User: The target is a KTSC domain-containing protein from Methanomicrobiales, possibly just one domain of it, and the binder is an antibody Fv.

Target sequence: MNMVWDRHVSNGIRELGYDVETHTLAVVFPGKKTVLHAPVPYELYASLFHSYNPERVYRETIKDKIPVVTAR

Starting Fv: VH: EVQLVQSGAEVKKPGSSVKVSCKASGGTFRDYAISWVRQAPGQGLEWMGAIDPKNGKTNYAQKFQGRVTITADESTSTAYMELSSLRSEDTAVYYCARGEYPFSALEYWGQGTLVTVSS VL: NFMLTQPHSVSESPGKTVTISCTRSSGNIRYNFVQWYQQRPGSAPTTVIYENKERLSGVPDRFSGSIDSSSNSASLTISGLKTEDEADYYCQSTDFIKRIIIFGGGTKLTVL

Predicted structure:
Amino acid sequence: MNMVWDRHVSNGIRELGYDVETHTLAVVFPGKKTVLHAPVPYELYASLFHSYNPERVYRETIKDKIPVVTAR
Amino acid sequence: EVQLVQSGAEVKKPGSSVKVSCKASGGTFRDYAISWVRQAPGQGLEWMGAIDPKNGKTNYAQKFQGRVTITADESTSTAYMELSSLRSEDTAVYYCARGEYPFSALEYWGQGTLVTVSS
Amino acid sequence: NFMLTQPHSVSESPGKTVTISCTRSSGNIRYNFVQWYQQRPGSAPTTVIYENKERLSGVPDRFSGSIDSSSNSASLTISGLKTEDEADYYCQSTDFIKRIIIFGGGTKLTVL
Repeated sequence: MNMVWDRHVSNGIRELGYDVETHTLAVVFPGKKTVLHAPVPYELYASLFHSYNPERVYRETIKDKIPVVTAR
Repeated sequence: EVQLVQSGAEVKKPGSSVKVSCKASGGTFRDYAISWVRQAPGQGLEWMGAIDPKNGKTNYAQKFQGRVTITADESTSTAYMELSSLRSEDTAVYYCARGEYPFSALEYWGQGTLVTVSS
Repeated sequence: NFMLTQPHSVSESPGKTVTISCTRSSGNIRYNFVQWYQQRPGSAPTTVIYENKERLSGVPDRFSGSIDSSSNSASLTISGLKTEDEADYYCQSTDFIKRIIIFGGGTKLTVL
């Protein structure tokens, strides 16, 4: 399985990655490590990817609402 | 500052095709996806399809699959919607609209193009 | 794919508040953004609310959007109604699995 990477996103998030098999979202922050969340529904990832403000969407719908997981 | 200007009204016969243009100004054309939305008289908004100018990929509503072709010409900053095999029920105002990505919120709308299909 | 259901019409007096509902038939309203468009008679639609609650630049703050997970619905609320608010209002969302944009049926707002 592959994680779909690489979106230049708004201030606050540098990259997003998503693994469709495990429903794992990777969020790369400026100057910070990657944080993984699962399970993230595909539709929520798609909304985040297509948002005019991905950092706000992350805060409102994912951060502190969907468990952080460890990288494999 | 962003504007979408569409081609003028058209009267068409059943069985023919129509091609409506949507010229964008302001911003970089390839950074925006263009959707086409129509509205029959007295009816609601109906999404037809979209194109992502960055890669030329299109998505069409099932109802129009096989009859609609959406294209983009980056050199003229113009998107086109062609609808074939026209019927009287295709009489509508056709709008182009754009957002940052194919499925992002539609931020800007063209003025609309009336297409009348009559014998 | 899911449907978005709006009341056919609503009416209210100037100065009052009206709420227009948009109910999603399946799935979870929280996962797919809802947009709201205003269409005055004879005019193209214009964008009022995007991404559930964000006002487009130039939209008065008396327009607000919200979602409610318990009823699986979105709402457009217009306070301090003015006669120029009389228009058709459409909600819209995206089905990312089918890769289509879905509009609600529209609501005619009359300001009496």

Where does the antibody sit?

Advisor: It covers a largely helical patch running from Pro41 to Glu60 of the target. Every structure and binding outcome here is a computed prediction, with no experimental measurement behind it. H: and L: mark the antibody's heavy and light chains, and residues without a prefix are the target's. Numbering is sequential along each chain and follows no antibody scheme.

CDR-H3 gathers around His50 and Tyr52. CDR-L1 lies over Pro41, Glu43, Ser47 and Val57, while CDR-L3 meets Ala46, Ser47 and His50. CDR-L2 supplies hydrogen bonds to Ser51 and the Tyr52 backbone, plus salt bridges to Arg56 and Glu60.

User: What does L:Phe96Tyr/L:Ile97Tyr do in CDR-L3?

Advisor: The predicted effect is positive, and this mutant becomes the running best. L:Tyr96 keeps the phenylalanine's contacts with Ala46, Ser47 and His50 and also reaches Glu43. Where L:Ile97 only grazes Glu43, L:Tyr97 rests against both Tyr42 and Glu43. Fuller coverage of this end of the helix probably helps, though the credit cannot be divided between the replacements.

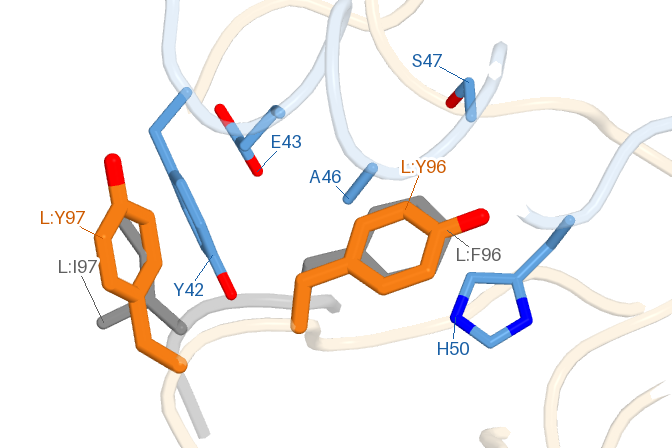
L:Phe96Tyr/L:Ile97Tyr is shown with old side chains in gray, new ones in orange, and the target's Tyr42, Glu43, Ala46, Ser47 and His50 in blue. Each close-up shows one of several predicted models, with close polar atoms joined by dashes; only those that persist from model to model count as bonds in the text.

User: And L:Asn32Tyr, in CDR-L1?

Advisor: It is far inferior by the score and is dropped. The small asparagine lies against Glu43, whereas the mutant cannot be placed reliably on the target, so its contacts are unknown. A bulky ring may simply not fit there.

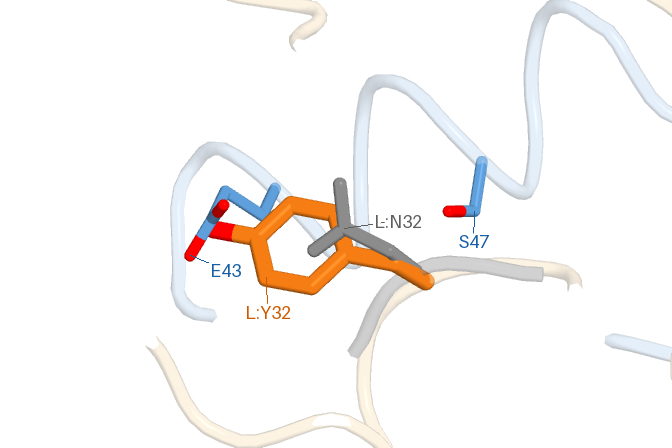
L:Asn32Tyr is laid onto the earlier design's pose beside Glu43 and Ser47.

User: How does H:Ala105Pro/L:Tyr31Phe fare?

Advisor: The predicted effect is negative, so the running best stands. In CDR-H3, proline still touches Tyr52 but lacks the alanine's backbone hydrogen bond to it, and the one from H:Glu100 disappears too. In CDR-L1, phenylalanine keeps the tyrosine's contacts with Pro41 and Glu43 and its backbone hydrogen bond to Ser47, but loses Leu44. Proline restricts the backbone and might distort the loop, although this pair alone cannot show which replacement is responsible.

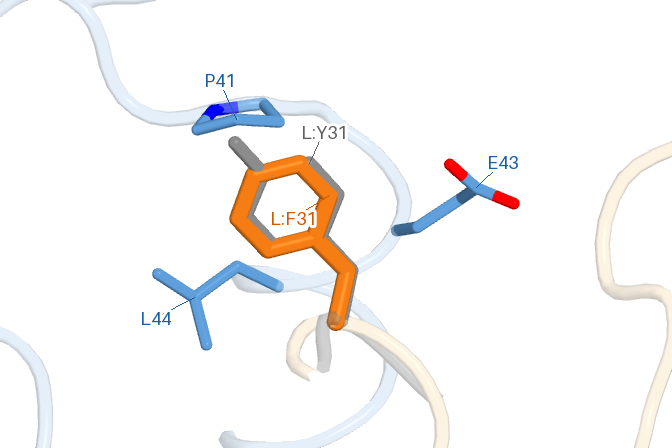
L:Tyr31Phe appears with Pro41, Glu43 and Leu44.

User: What about L:Tyr97Ala?

Advisor: This mutant is inferior by the score, and the tyrosine stays. Alanine still meets Tyr42, but trades packing against Glu43 for a backbone hydrogen bond, and L:Tyr96 gains a similar bond. Meanwhile, Glu43 loses its salt bridge with L:Arg24 and ends up near the like-charged L:Asp95, and H:Phe103 leaves His50. The large ring seems to help seat the surrounding interface as well as make its own contacts.

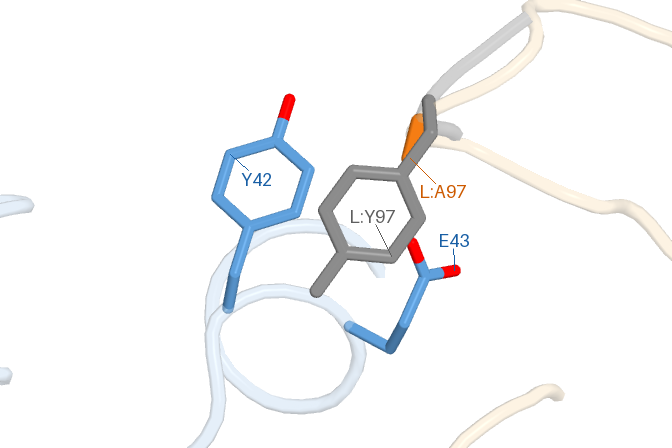
L:Tyr97Ala is drawn next to Tyr42 and Glu43.

User: What happens with L:Tyr31Ser/L:Lys53Arg?

Advisor: The predicted effect is strongly negative, and neither replacement is kept. In the running best, L:Tyr31 covers Pro41, Glu43 and Leu44, while L:Lys53 of CDR-L2 pairs with Glu60 close to the positive Arg56. No dependable arrangement emerges for the mutant. Serine gives up the ring's packing surface, and arginine may bring its charge nearer Arg56, so either could contribute.

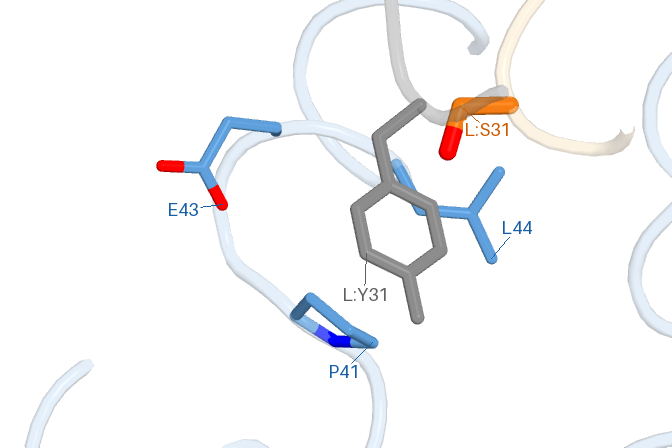
L:Tyr31Ser is seen alongside Pro41, Glu43 and Leu44.

User: And L:Tyr31Trp/L:Tyr97Leu?

Advisor: By the score it is far inferior, so both tyrosines remain. Together they span the stretch from Pro41 to Leu44, but the mutant's position is too uncertain for a comparison of contacts. Tryptophan may be too large, or the branched leucine a poor substitute for a flat ring.

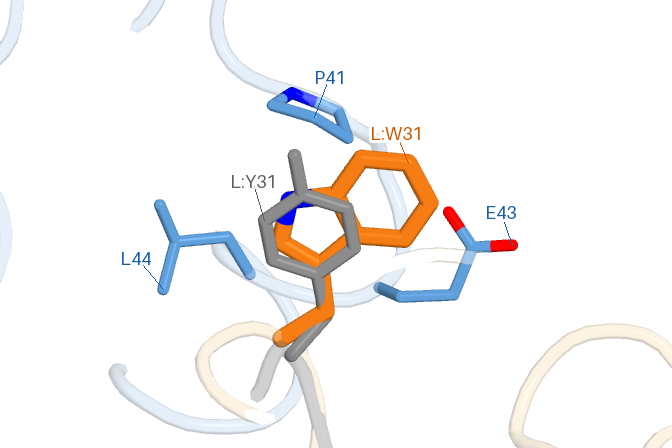
L:Tyr31Trp is pictured with Pro41, Glu43 and Leu44.

User: What does L:Glu54Asp do in CDR-L2?

Advisor: It has a large negative predicted effect and is discarded. L:Glu54 lies along Arg56 and forms a salt bridge with it, despite the nearby Glu60. With aspartate, the model settles on no trustworthy complex. The charge is unchanged and the side chain is just one carbon shorter, which suggests that reach matters here.

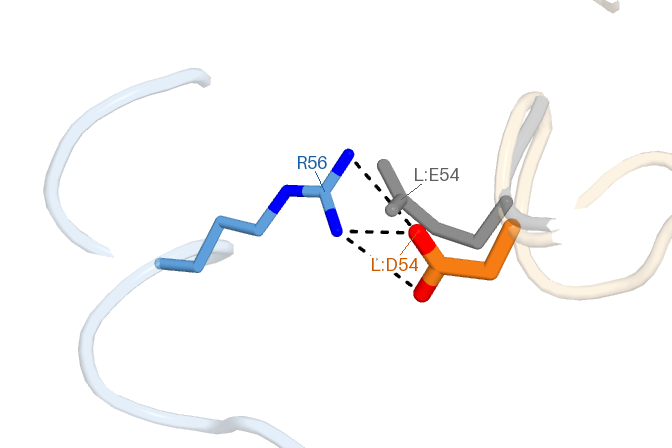
L:Glu54Asp is shown beside Arg56.

User: How about L:Tyr31Lys/L:Asn32Lys?

Advisor: The score puts it far below the running best, which is retained. Both original residues touch Glu43, so lysines might look like natural partners, yet the mutant has no convincing placement. Flexible, charged chains perhaps cannot reproduce the close fit of a ring and a small amide, especially against the nonpolar Pro41 and Leu44.

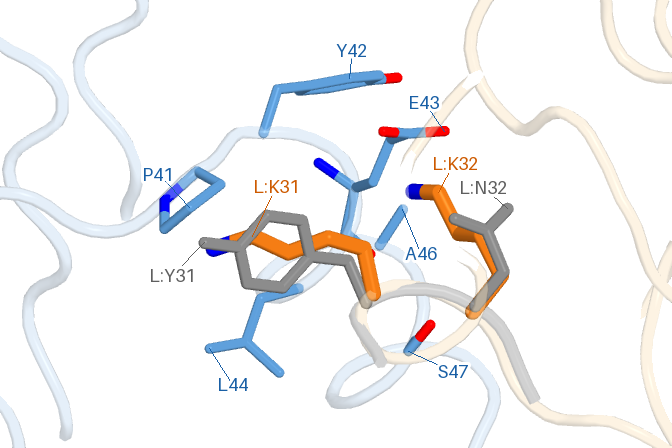
L:Tyr31Lys/L:Asn32Lys is overlaid on the earlier design's pose near Pro41, Glu43, Leu44 and Ser47.

User: What comes of H:Ser104Lys/H:Ala105Gln in CDR-H3?

Advisor: The predicted effect is about neutral, and the running best is unchanged. Lysine preserves the serine's hydrogen bond to the His50 backbone and its contact with Tyr52. Glutamine only brushes Tyr52, without the alanine's backbone hydrogen bond. Elsewhere, H:Glu100 lets go of Tyr52 and H:Tyr101 of Phe49, while L:Phe33 gains Ser51. The contacts do not readily explain why these losses cost so little, but the backbone bonds from this loop to Tyr52 appear dispensable in this setting.

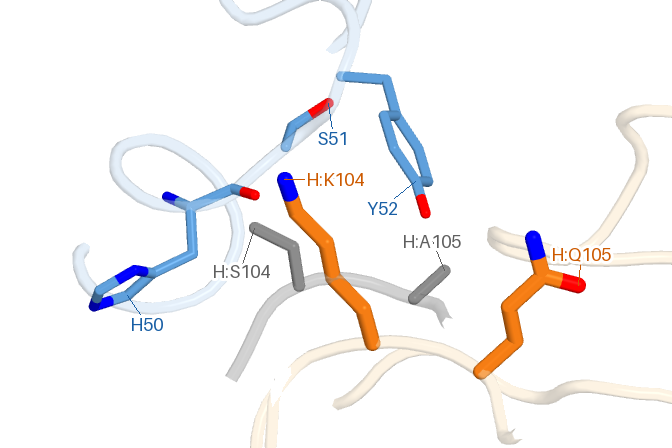
H:Ser104Lys/H:Ala105Gln appears with His50, Ser51 and Tyr52.

User: And H:Glu107Asp, in the same loop?

Advisor: It is superior by the score and joins the CDR-L3 tyrosines in the running best. Glutamate presses against Tyr52, whereas the shorter aspartate hardly reaches it, and H:Ser104 now also packs against His50. Shortening this side chain may let the loop settle more comfortably, even though its own contact shrinks.

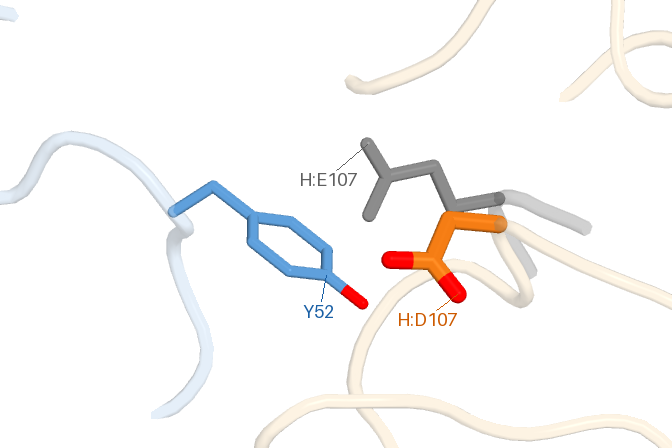
H:Glu107Asp is drawn beside Tyr52.

User: What does L:Asn32Tyr do on this background?

Advisor: Its predicted effect is again strongly negative, so asparagine is kept. L:Asn32 now hydrogen bonds to Glu43 as well as touching it, and tyrosine once more leaves the docking unresolved. The same result on both backgrounds supports a preference for a compact polar residue.

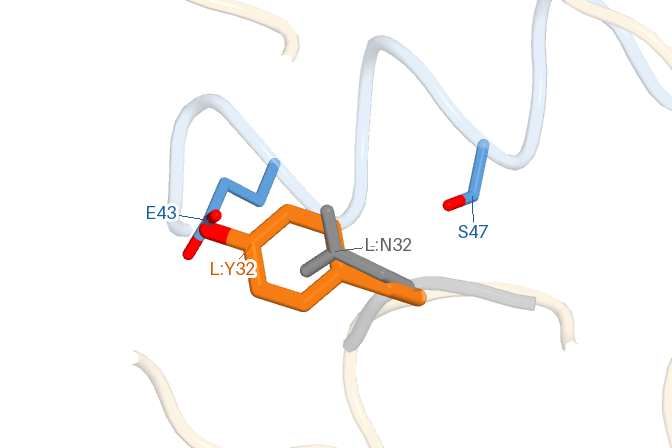
L:Asn32Tyr is superimposed on the earlier design's pose with Glu43 and Ser47.

User: How does H:Ser104Glu/L:Tyr96Lys compare?

Advisor: It is far inferior by the score and is set aside. In the running best, H:Ser104 bonds to the His50 backbone and nestles against His50 and Tyr52. L:Tyr96 spreads over Glu43, Ala46, Ser47 and His50, with a hydrogen bond to Ser47. The mutant yields no reliable structure of the complex, and either the new charges or the lost ring could be at fault.

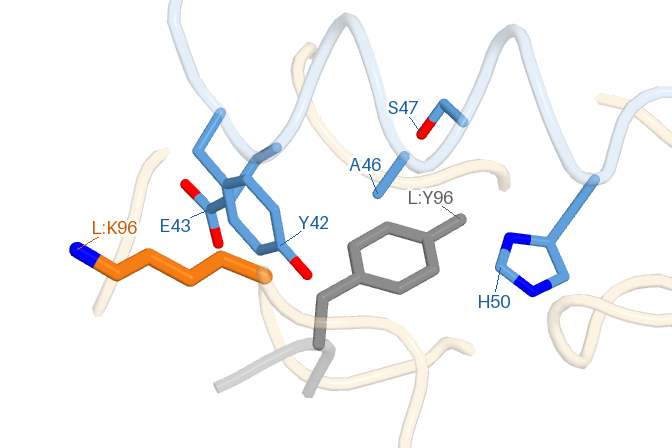
L:Tyr96Lys is laid onto the earlier design's pose among Glu43, Ala46, Ser47 and His50.

User: What about H:Tyr101Gln/L:Glu51Lys?

Advisor: A strongly negative predicted effect rules this pair out. H:Tyr101 in CDR-H3 normally contacts His8, Phe49 and His50. L:Glu51 in CDR-L2 hydrogen bonds to Ser51 and the Tyr52 backbone and forms a salt bridge with Arg56. The mutant's contacts cannot be assigned with confidence. Reversing the charge beside Arg56 plausibly causes repulsion, but that cannot be separated from the removal of the aromatic ring.

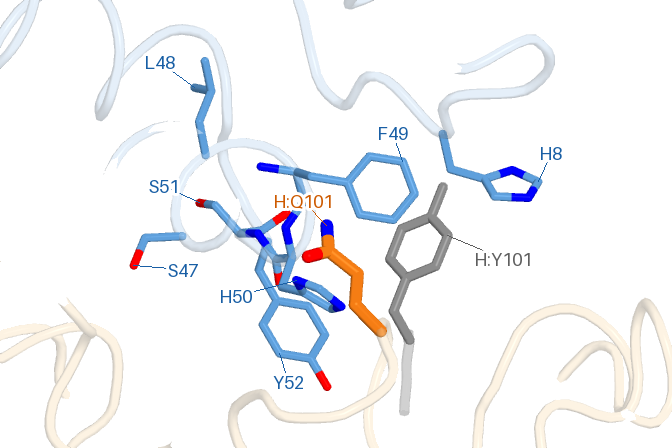
H:Tyr101Gln is overlaid on the earlier design's pose near His8, Phe49 and His50.

User: And H:Asp107Glu/L:Tyr97Lys?

Advisor: This mutant is much inferior by the score and is not carried forward. The restored glutamate skims Tyr52, as the aspartate does. Lysine keeps the Tyr42 contact and swaps the ring's packing against Glu43 for a salt bridge. Packing is also lost between H:Tyr101 and Phe49, H:Ser104 and His50, and L:Tyr96 and Glu43. Undoing the earlier gain probably explains part of the drop, and the salt bridge seems a poor exchange for the ring.

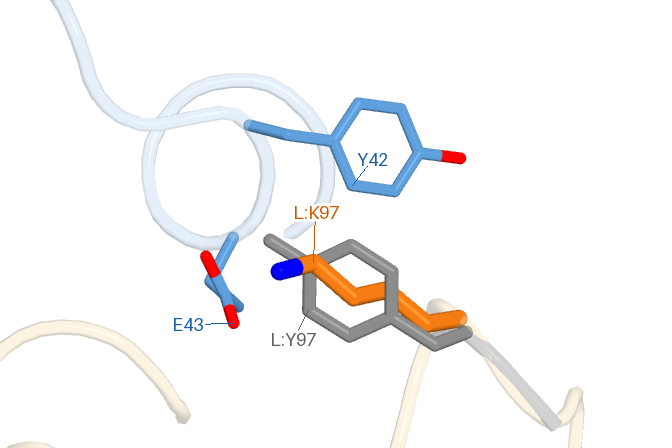
L:Tyr97Lys is shown with Tyr42 and Glu43.

User: What does L:Tyr31Phe do alone?

Advisor: It is roughly level by the score, so the running best keeps tyrosine. Either ring lies on Pro41 and Glu43, with the same backbone hydrogen bond to Ser47, and the hydroxyl therefore seems unimportant. This points to proline as the likelier problem in H:Ala105Pro/L:Tyr31Phe, although the backgrounds differ.

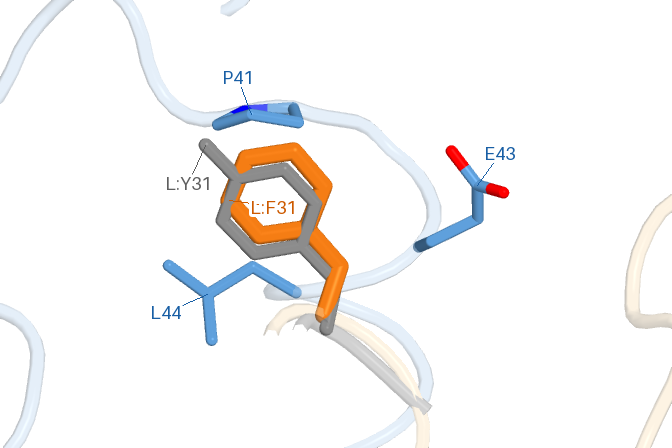
L:Tyr31Phe is pictured beside Pro41, Glu43 and Leu44.

User: And H:Ser104Glu by itself?

Advisor: The predicted effect is large and negative, and serine stays. Serine fits against His50 and Tyr52 and bonds to the His50 backbone, while glutamate gives no credible bound arrangement. Since lysine is tolerated here alongside H:Ala105Gln, length alone is an unlikely cause. Serine and lysine can both donate a hydrogen bond to a backbone carbonyl, which a negative carboxylate cannot, and that may be the difference.

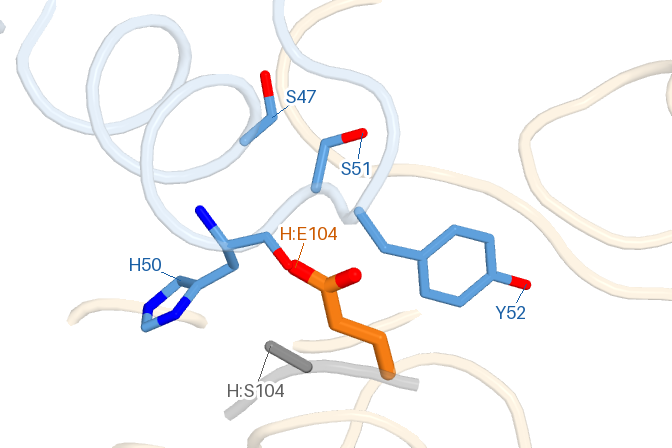
H:Ser104Glu appears with Ser47, His50, Ser51 and Tyr52.

User: Which design is best overall?

Advisor: The one carrying H:Glu107Asp/L:Phe96Tyr/L:Ile97Tyr. It is far superior to the start by the score, and its interface is predicted with confidence.

Final Fv: VH: EVQLVQSGAEVKKPGSSVKVSCKASGGTFRDYAISWVRQAPGQGLEWMGAIDPKNGKTNYAQKFQGRVTITADESTSTAYMELSSLRSEDTAVYYCARGEYPFSALDYWGQGTLVTVSS VL: NFMLTQPHSVSESPGKTVTISCTRSSGNIRYNFVQWYQQRPGSAPTTVIYENKERLSGVPDRFSGSIDSSSNSASLTISGLKTEDEADYYCQSTDYYKRIIIFGGGTKLTVL

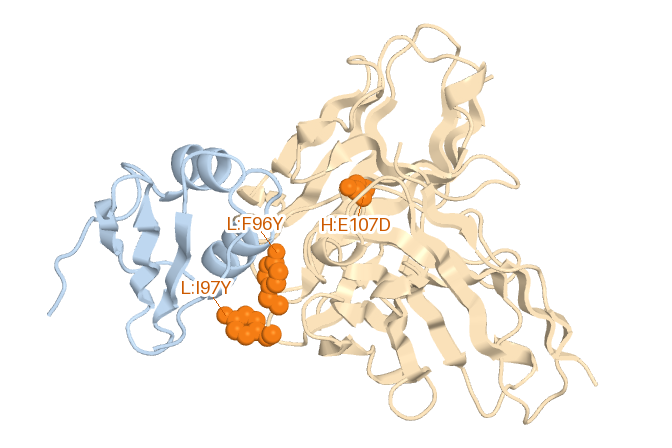
The whole final complex has the target in pale blue and the binder in pale orange, with side chains that differ from the start as orange spheres.

User: What does this target want from a binder?

Advisor: The predictions favor aromatic rings along the stretch from Pro41 to His50: tyrosine or phenylalanine at L:31, and tyrosines at L:96 and L:97, with more direct evidence for L:Tyr97 than for L:Tyr96. Beside them, the compact L:Asn32 suits Glu43. Around His50 and Tyr52, they favor a hydrogen bond donor at H:104 and the shorter aspartate at H:107. Facing Arg56, they favor the full reach of L:Glu54. The ring of H:Tyr101 and the charge of L:Glu51 also look worth keeping, though they are only changed together.

They disfavor tyrosine at L:32, alanine at L:97, aspartate at L:54 and glutamate at H:104. Less directly, they argue against proline at H:105 and against trading rings for lysines around Glu43, where close packing appears to matter more than an added opposite charge.